# A nanobody against a RelE/ParE family toxin

A tyrosine on a helix near the amino terminus is the landmark of this site. The target is a RelE/ParE family toxin from a type II toxin-antitoxin system of Pseudomonadota, and the binder is a nanobody.

Target sequence: MDLPKTLQSRYISLTLRMKTDGANLGEPHTQPLGGGLFELRLKGAEGIARVFYCTLVGRRIVMLHSFIKKSQKTPPKERRIAETRMKEVKNEH

Starting nanobody: EVQLVESGGGLVQPGGSLRLSCAASGRTFSRSDMAWFRQAPGQEREFVAGISSNGIIVLYADSVRGRFTNSRDNSKNTLYLQMNSLRAEDTAVYYCAATPPLVIFPFDDPSVYDYWGQGTLVTVSS

A model of the two together, with the target as the first chain:
Amino acid sequence: MDLPKTLQSRYISLTLRMKTDGANLGEPHTQPLGGGLFELRLKGAEGIARVFYCTLVGRRIVMLHSFIKKSQKTPPKERRIAETRMKEVKNEH
Amino acid sequence: EVQLVESGGGLVQPGGSLRLSCAASGRTFSRSDMAWFRQAPGQEREFVAGISSNGIIVLYADSVRGRFTNSRDNSKNTLYLQMNSLRAEDTAVYYCAATPPLVIFPFDDPSVYDYWGQGTLVTVSS
Repeated sequence: MDLPKTLQSRYISLTLRMKTDGANLGEPHTQPLGGGLFELRLKGAEGIARVFYCTLVGRRIVMLHSFIKKSQKTPPKERRIAETRMKEVKNEH
Repeated sequence: EVQLVESGGGLVQPGGSLRLSCAASGRTFSRSDMAWFRQAPGQEREFVAGISSNGIIVLYADSVRGRFTNSRDNSKNTLYLQMNSLRAEDTAVYYCAATPPLVIFPFDDPSVYDYWGQGTLVTVSS
């Protein structure tokens, strides 16, 4: 998905911090969801986007799924997509 | 080792279009974040567009947003940059770049990319 301009700036800034400080920056930016799944929250003028990711050995972070939040709850469909992709990535290595 | 080869550059009039391709070797393409950078004579290398390894996140420099489209086809190990509404200031050598597999980096920092193509020249002149 093409990130809106302000959310893109947040994504670049937060991924820089993740490279420097590690995958789990903590609230309000990142949150573990269980089973090795994490979410990154982008908040800006255009609204809120969530990016699901997981970690692999060697400080590797894999972005699994993203969507623009239209409600307070993450739709189960979006989380299921991310969980499926996490299995695929971890089975590959 | 990953090898990247750009193609599609050329001479075009202002307002015209070009499509750049970046062919990558090996399976590591599908596991790497990728970006386009460009460099005009006497200037520093400038971020143009980025795309995550699975294509989920796509980013653009402000100067090209709305005119350029960054995409990838992992089945063909190829990155594309569709450039529309070209302007004289878009004249530059365009490079594709890739991160090491399965590593997150800030897309706009050229120092985080380990693999670079040789570049393809785009000239926009009236």

All structures here are modelled, and every verdict on binding comes from a predicted interface score, not a measurement. Numbering runs sequentially along each chain, without an antibody scheme.

At the start, the binder's CDR3 Phe107 and CDR2 Ile57 both rest on that tyrosine, Tyr11. CDR2 also pairs with the target's amino-terminal backbone, CDR3 extends onto its strands, and CDR1 Arg31 forms a salt bridge with target Glu92. Each design mutates the best design so far and is compared with it.

## CDR2 and the target's amino terminus

N54T with I56S is predicted to be neutral, so the starting design stays. Binder Thr54 keeps the asparagine's hydrogen bond to the backbone of target Met63. Binder Ser56 gives up packing on target Leu64 but hydrogen-bonds with Met63 and Ser66, perhaps an even exchange.

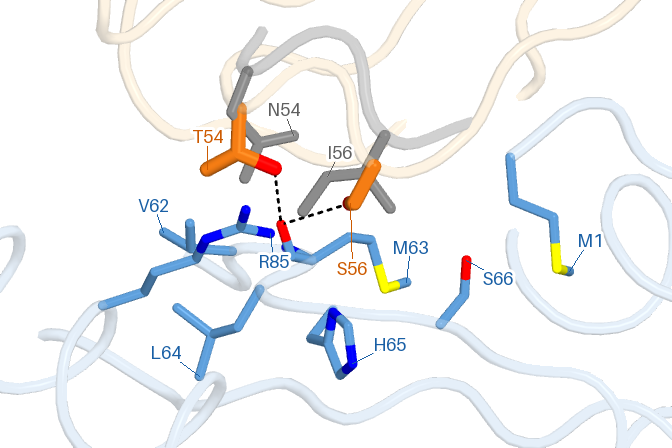
I56S and N54T near target Met1, Met63 and Ser66, with old side chains gray, new ones orange and target residues blue. Each close-up shows one of several predicted models, with close polar atoms joined by dashes; only those that persist from model to model count as bonds in the text.

With I56N and V58I, predicted affinity is essentially unchanged, and neither is kept. Binder Asn56 trades packing on target Leu64 and His65 for a hydrogen bond to Ser66. Both positions retain their backbone pairing with the target's amino terminus, which may explain the tolerance.

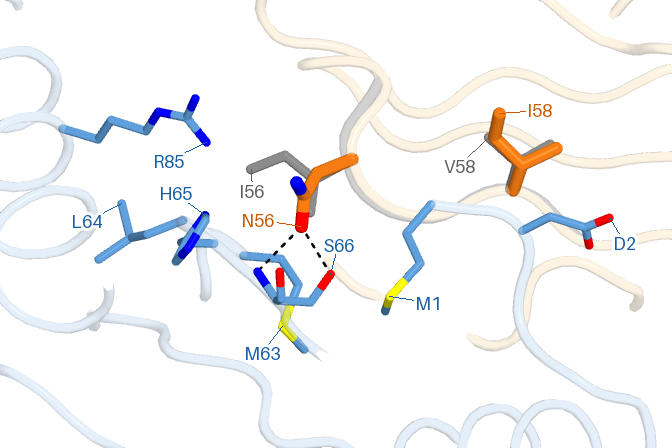
I56N and V58I beside target Met1, Asp2 and Ser66.

N54T with V58K is predicted to strengthen binding, and both are carried forward. Thr54 again holds the target's Met63 backbone. Binder Lys58 leaves the Met1 side chain but still lies against target Asp2, to which framework Tyr60 now hydrogen-bonds. A positive charge plausibly suits this acidic neighbour, although no salt bridge appears.

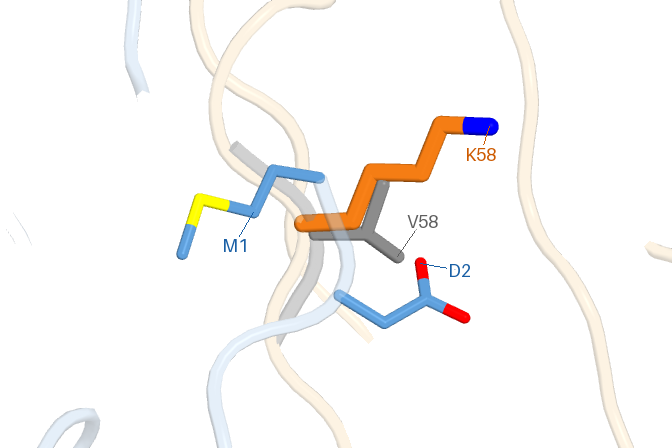
V58K next to target Met1 and Asp2.

## The helix faces and the strand edge

Predicted affinity falls sharply with I57T and F107D, which are dropped. Binder Ile57 had covered target Leu3, Tyr11 and Val51, with Phe107 also on Tyr11. The mutant cannot be placed reliably, but polar replacements probably serve this nonpolar patch poorly.

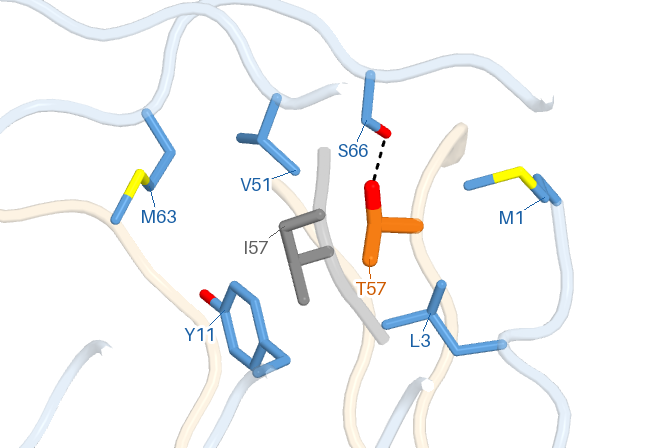
I57T with target Leu3, Tyr11 and Val51.

S53W with D108V is expected to enhance affinity and becomes the best design so far. Binder Ser53 had no lasting contact, whereas the tryptophan lies against target Val62, Arg85 and Val89 and hydrogen-bonds to the Met63 backbone. In CDR3, Val108 only grazes target Ile12, though removing a charge beside that hydrophobic residue may also help.

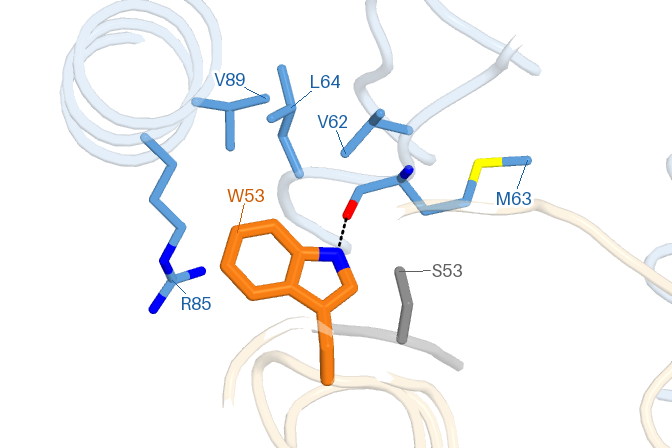
S53W among target Val62, Met63, Arg85 and Val89.

## CDR3 on the target's strands

L102M with I104L is inferior by the score and is set aside. Binder Leu102 had nestled among target Leu56, Val62, Val89 and His93; methionine exchanges Val62 for Glu92. Binder Leu104 loses the isoleucine's packing on target Thr15 and Ile61 and its backbone pairing with Ile61. Shape seems to matter here, beyond hydrophobicity.

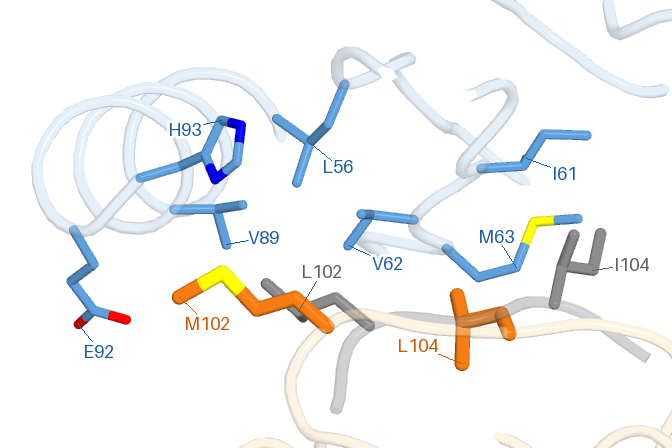
L102M and I104L near target Leu56, Ile61, Val62 and Val89.

K58R with L102N is predicted to weaken binding greatly, and neither survives. Binder Arg58 gains a salt bridge with target Asp2 but loses the backbone bonds to Met1 and Leu3. Binder Asn102 puts an amide into a largely nonpolar pocket and misses target Val62 and His93. Either loss could outweigh the new bridge.

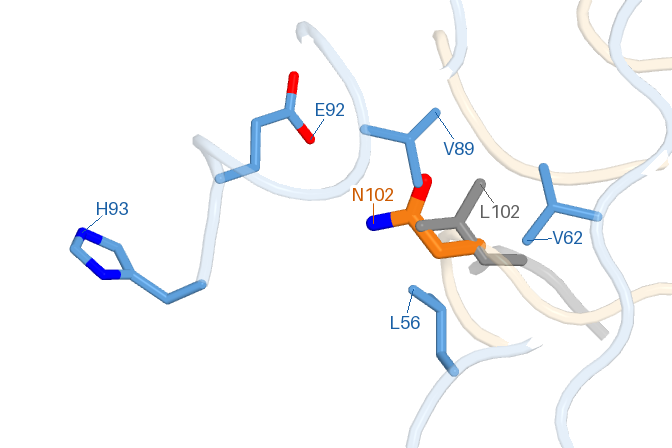
L102N with target Leu56, Val62, Val89 and His93.

For L102V with P106Y, predicted affinity falls, and the pair is discarded. The shorter binder Val102 no longer reaches target Val62 or Val89, while Tyr106 leaves the proline's place on target Leu16 for Thr15 and Lys19. The loop seems to shift: binder Phe105 gains helix contacts, but Ile104 releases target Ile61.

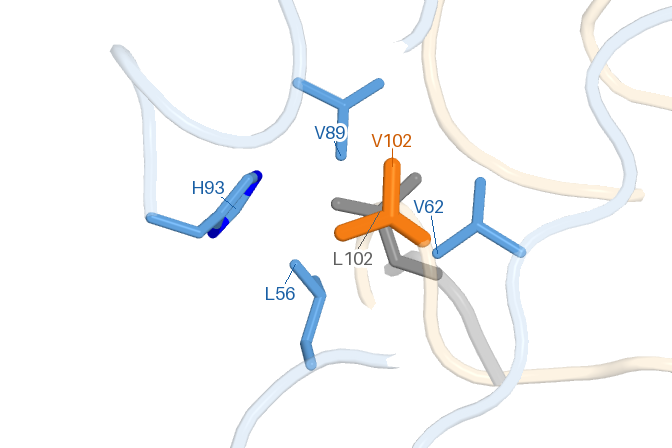
L102V beside target Leu56, Val62, Val89 and His93.

## Across CDR2 and CDR3

W53F with F105I is predicted to be strongly deleterious and is not adopted. Binder Phe53 keeps target Val62 but loses Arg85, Val89 and the Met63 hydrogen bond. CDR3 position 105 only brushes target Thr15 with either side chain, so the missing indole is the likelier cause.

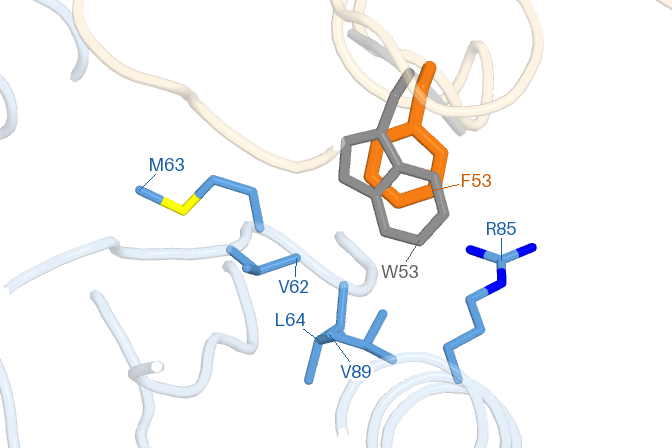
W53F near target Val62, Met63, Arg85 and Val89.

I57R with I104W is far inferior by the score and is rejected. Binder Ile57 had sat on target Leu3, Tyr11 and Ser66, and Ile104 on Thr15, Ile61 and Met63. No dependable pose emerges, so a buried charge and an oversized ring are only suspects.

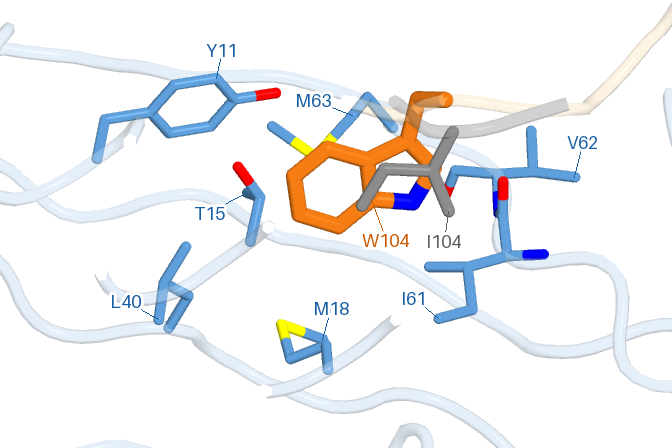
I104W with target Thr15, Ile61 and Met63.

G55I with V112L is expected to reduce affinity substantially, so both are left behind. Binder Ile55 adds a backbone bond to target Met1, and CDR3 position 112 still scarcely meets target Lys19. Those contacts do not explain the drop. Elsewhere, binder Ile104 loses its pairing with target Ile61; replacing glycine may strain CDR2 and disturb the fit.

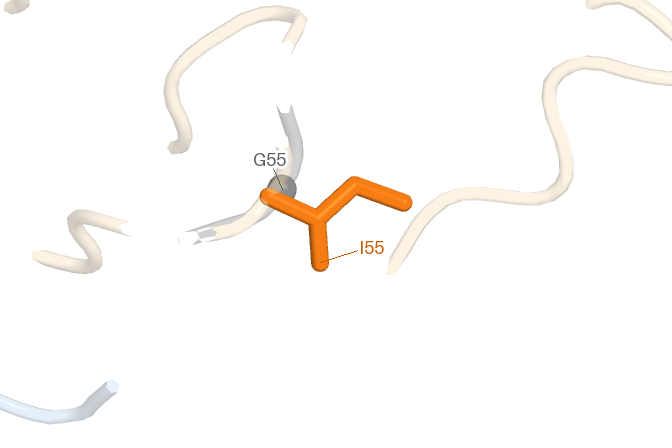
G55I, with no target residue close enough to be drawn.

Predicted affinity rises with I57M and V112E, and both are retained. Binder Met57 keeps target Leu3 and Tyr11 and exchanges Ser66 for Val51, a fitting partner for a flexible nonpolar chain. Binder Glu112 turns a glancing contact with target Lys19 into packing and a salt bridge. Either or both could supply the gain.

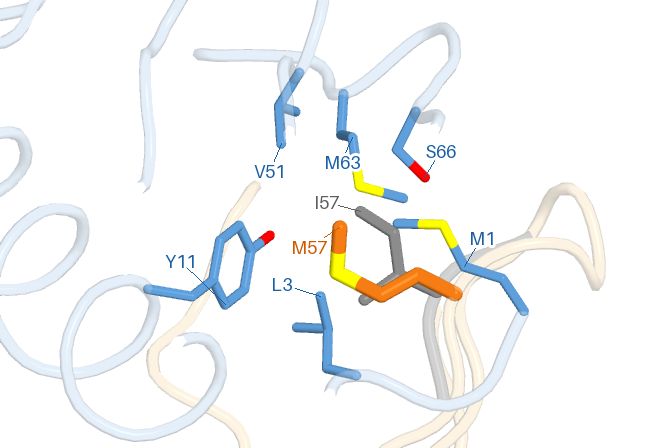
I57M among target Leu3, Tyr11 and Val51.

W53Y with T54W is predicted to weaken binding and goes no further. Binder Tyr53 holds none of the tryptophan's contacts with target Val62, Met63 and Val89. Trp54 adds target Leu64 and Val89 to the threonine's contact with Arg85, but an indole one position along apparently cannot compensate.

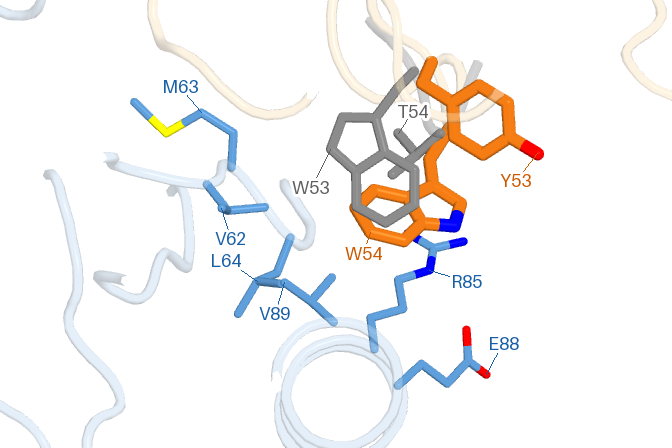
W53Y and T54W near target Val62, Leu64, Arg85 and Val89.

## CDR1 and the surfaces under CDR2 and CDR3

R31K with M57F brings a steep fall in predicted affinity, and the best design so far stands. Binder Lys31 bridges to target Glu88 as well as Glu92, and Phe57 adds target Ser66 to the methionine's partners. These contacts do not account for the result, though a rigid ring may fit awkwardly.

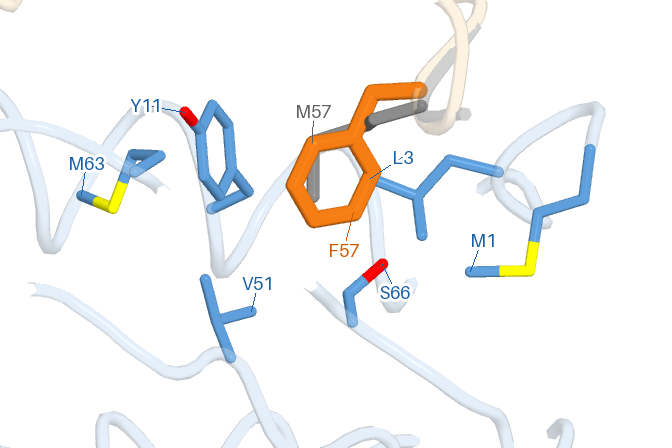
M57F with target Leu3, Tyr11, Val51 and Ser66.

R31S with L59Y is expected to reduce affinity greatly and is abandoned. Binder Ser31 forfeits the salt bridge to target Glu92. In CDR2, Tyr59 keeps target Gln8 but loses Ile12, as does binder Val108. Both the lost charge pair and the poorer helix packing could contribute.

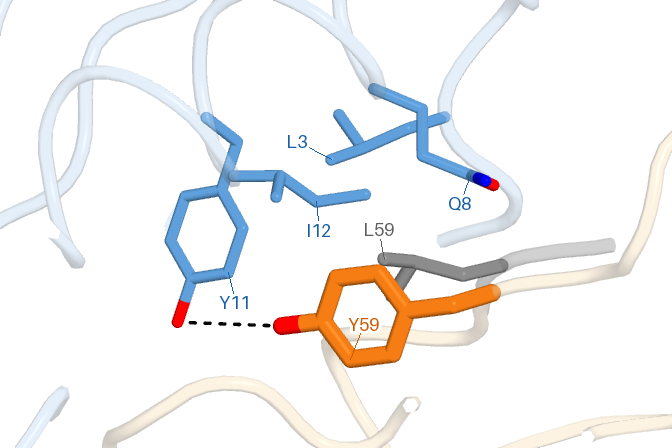
L59Y beside target Gln8, Tyr11 and Ile12.

L102D with I104Y is predicted to be highly deleterious, and neither is kept. Binder Asp102 leaves the leucine's pocket for a salt bridge with target Arg60. Binder Tyr104 gives up target Thr15, Ile61 and Met63 to hydrogen-bond with the backbone of Arg59 and Arg60. These polar contacts seem a poor substitute for nonpolar packing.

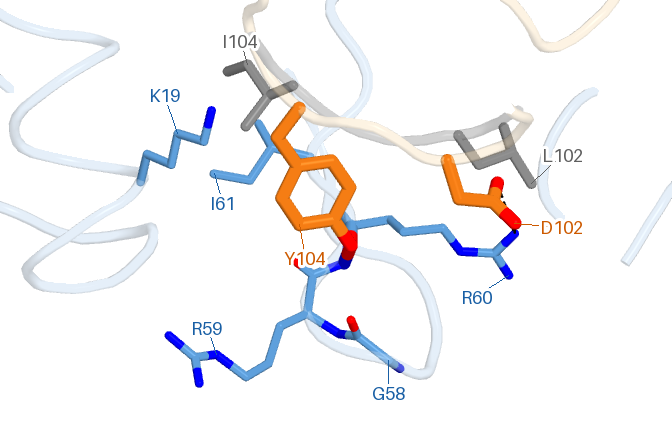
L102D and I104Y near target Arg59, Arg60 and Ile61, with the old binder laid onto the new pose.

With M57W and K58N, predicted affinity falls a long way, and both are dropped. Binder Trp57 leaves target Tyr11 and Val51 for Met1, Ala49 and Ser66, and binder Pro106 loses target Leu16. Asn58 preserves the lysine's contacts but not its charge. The indole may be too large for the methionine's seat.

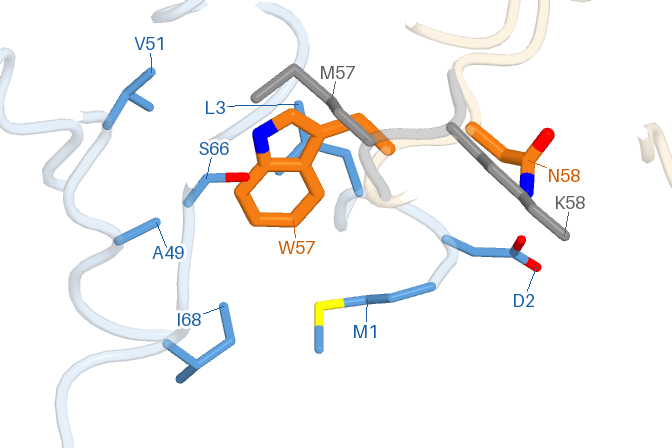
M57W and K58N near target Asp2, Leu3, Ala49, Val51 and Ser66.

## What the target wants

The best design overall carries S53W, N54T, I57M, V58K, D108V and V112E. It is far superior to the start by the score, with a confidently modelled interface.

Final nanobody: EVQLVESGGGLVQPGGSLRLSCAASGRTFSRSDMAWFRQAPGQEREFVAGISWTGIMKLYADSVRGRFTNSRDNSKNTLYLQMNSLRAEDTAVYYCAATPPLVIFPFVDPSEYDYWGQGTLVTVSS

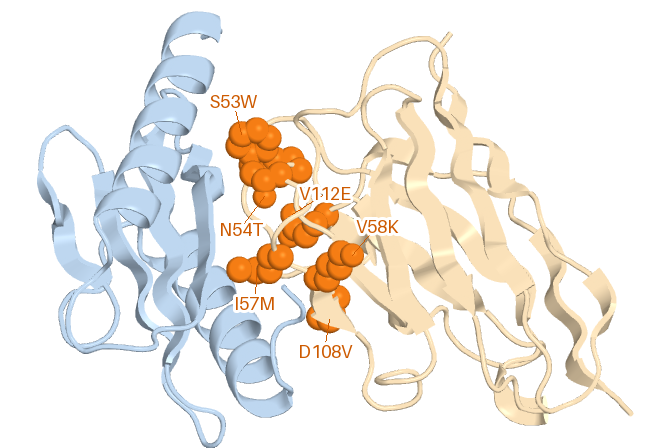
The final complex, with the target pale blue, the binder pale orange and side chains that differ from the start as orange spheres.

The predictions favor a nonpolar core of closely fitted side chains, although paired mutations leave individual contributions uncertain. The binder does best with tryptophan at 53 against target Val62 and Val89, methionine at 57 with Phe107 on target Tyr11, and leucine at 59 on target Ile12. CDR3 favors leucine at 102 between target Leu56 and Val89, isoleucine at 104 along target Ile61, and proline at 106 on target Leu16.

Around that core, binder positions 56 and 58 accept several side chains while pairing with the target's amino-terminal backbone. Complementary charges suit the rim: binder Arg31, Lys58, Asp62 and Glu112 face target Glu92, Asp2, Lys5 and Lys19, respectively.

The predictions argue against polar residues at binder positions 57, 102 and 107, aromatic rings at 57 and 104, smaller rings at 53, and possibly bulk in place of Gly55. They also disfavor gaining a salt bridge at the cost of core packing or backbone pairing.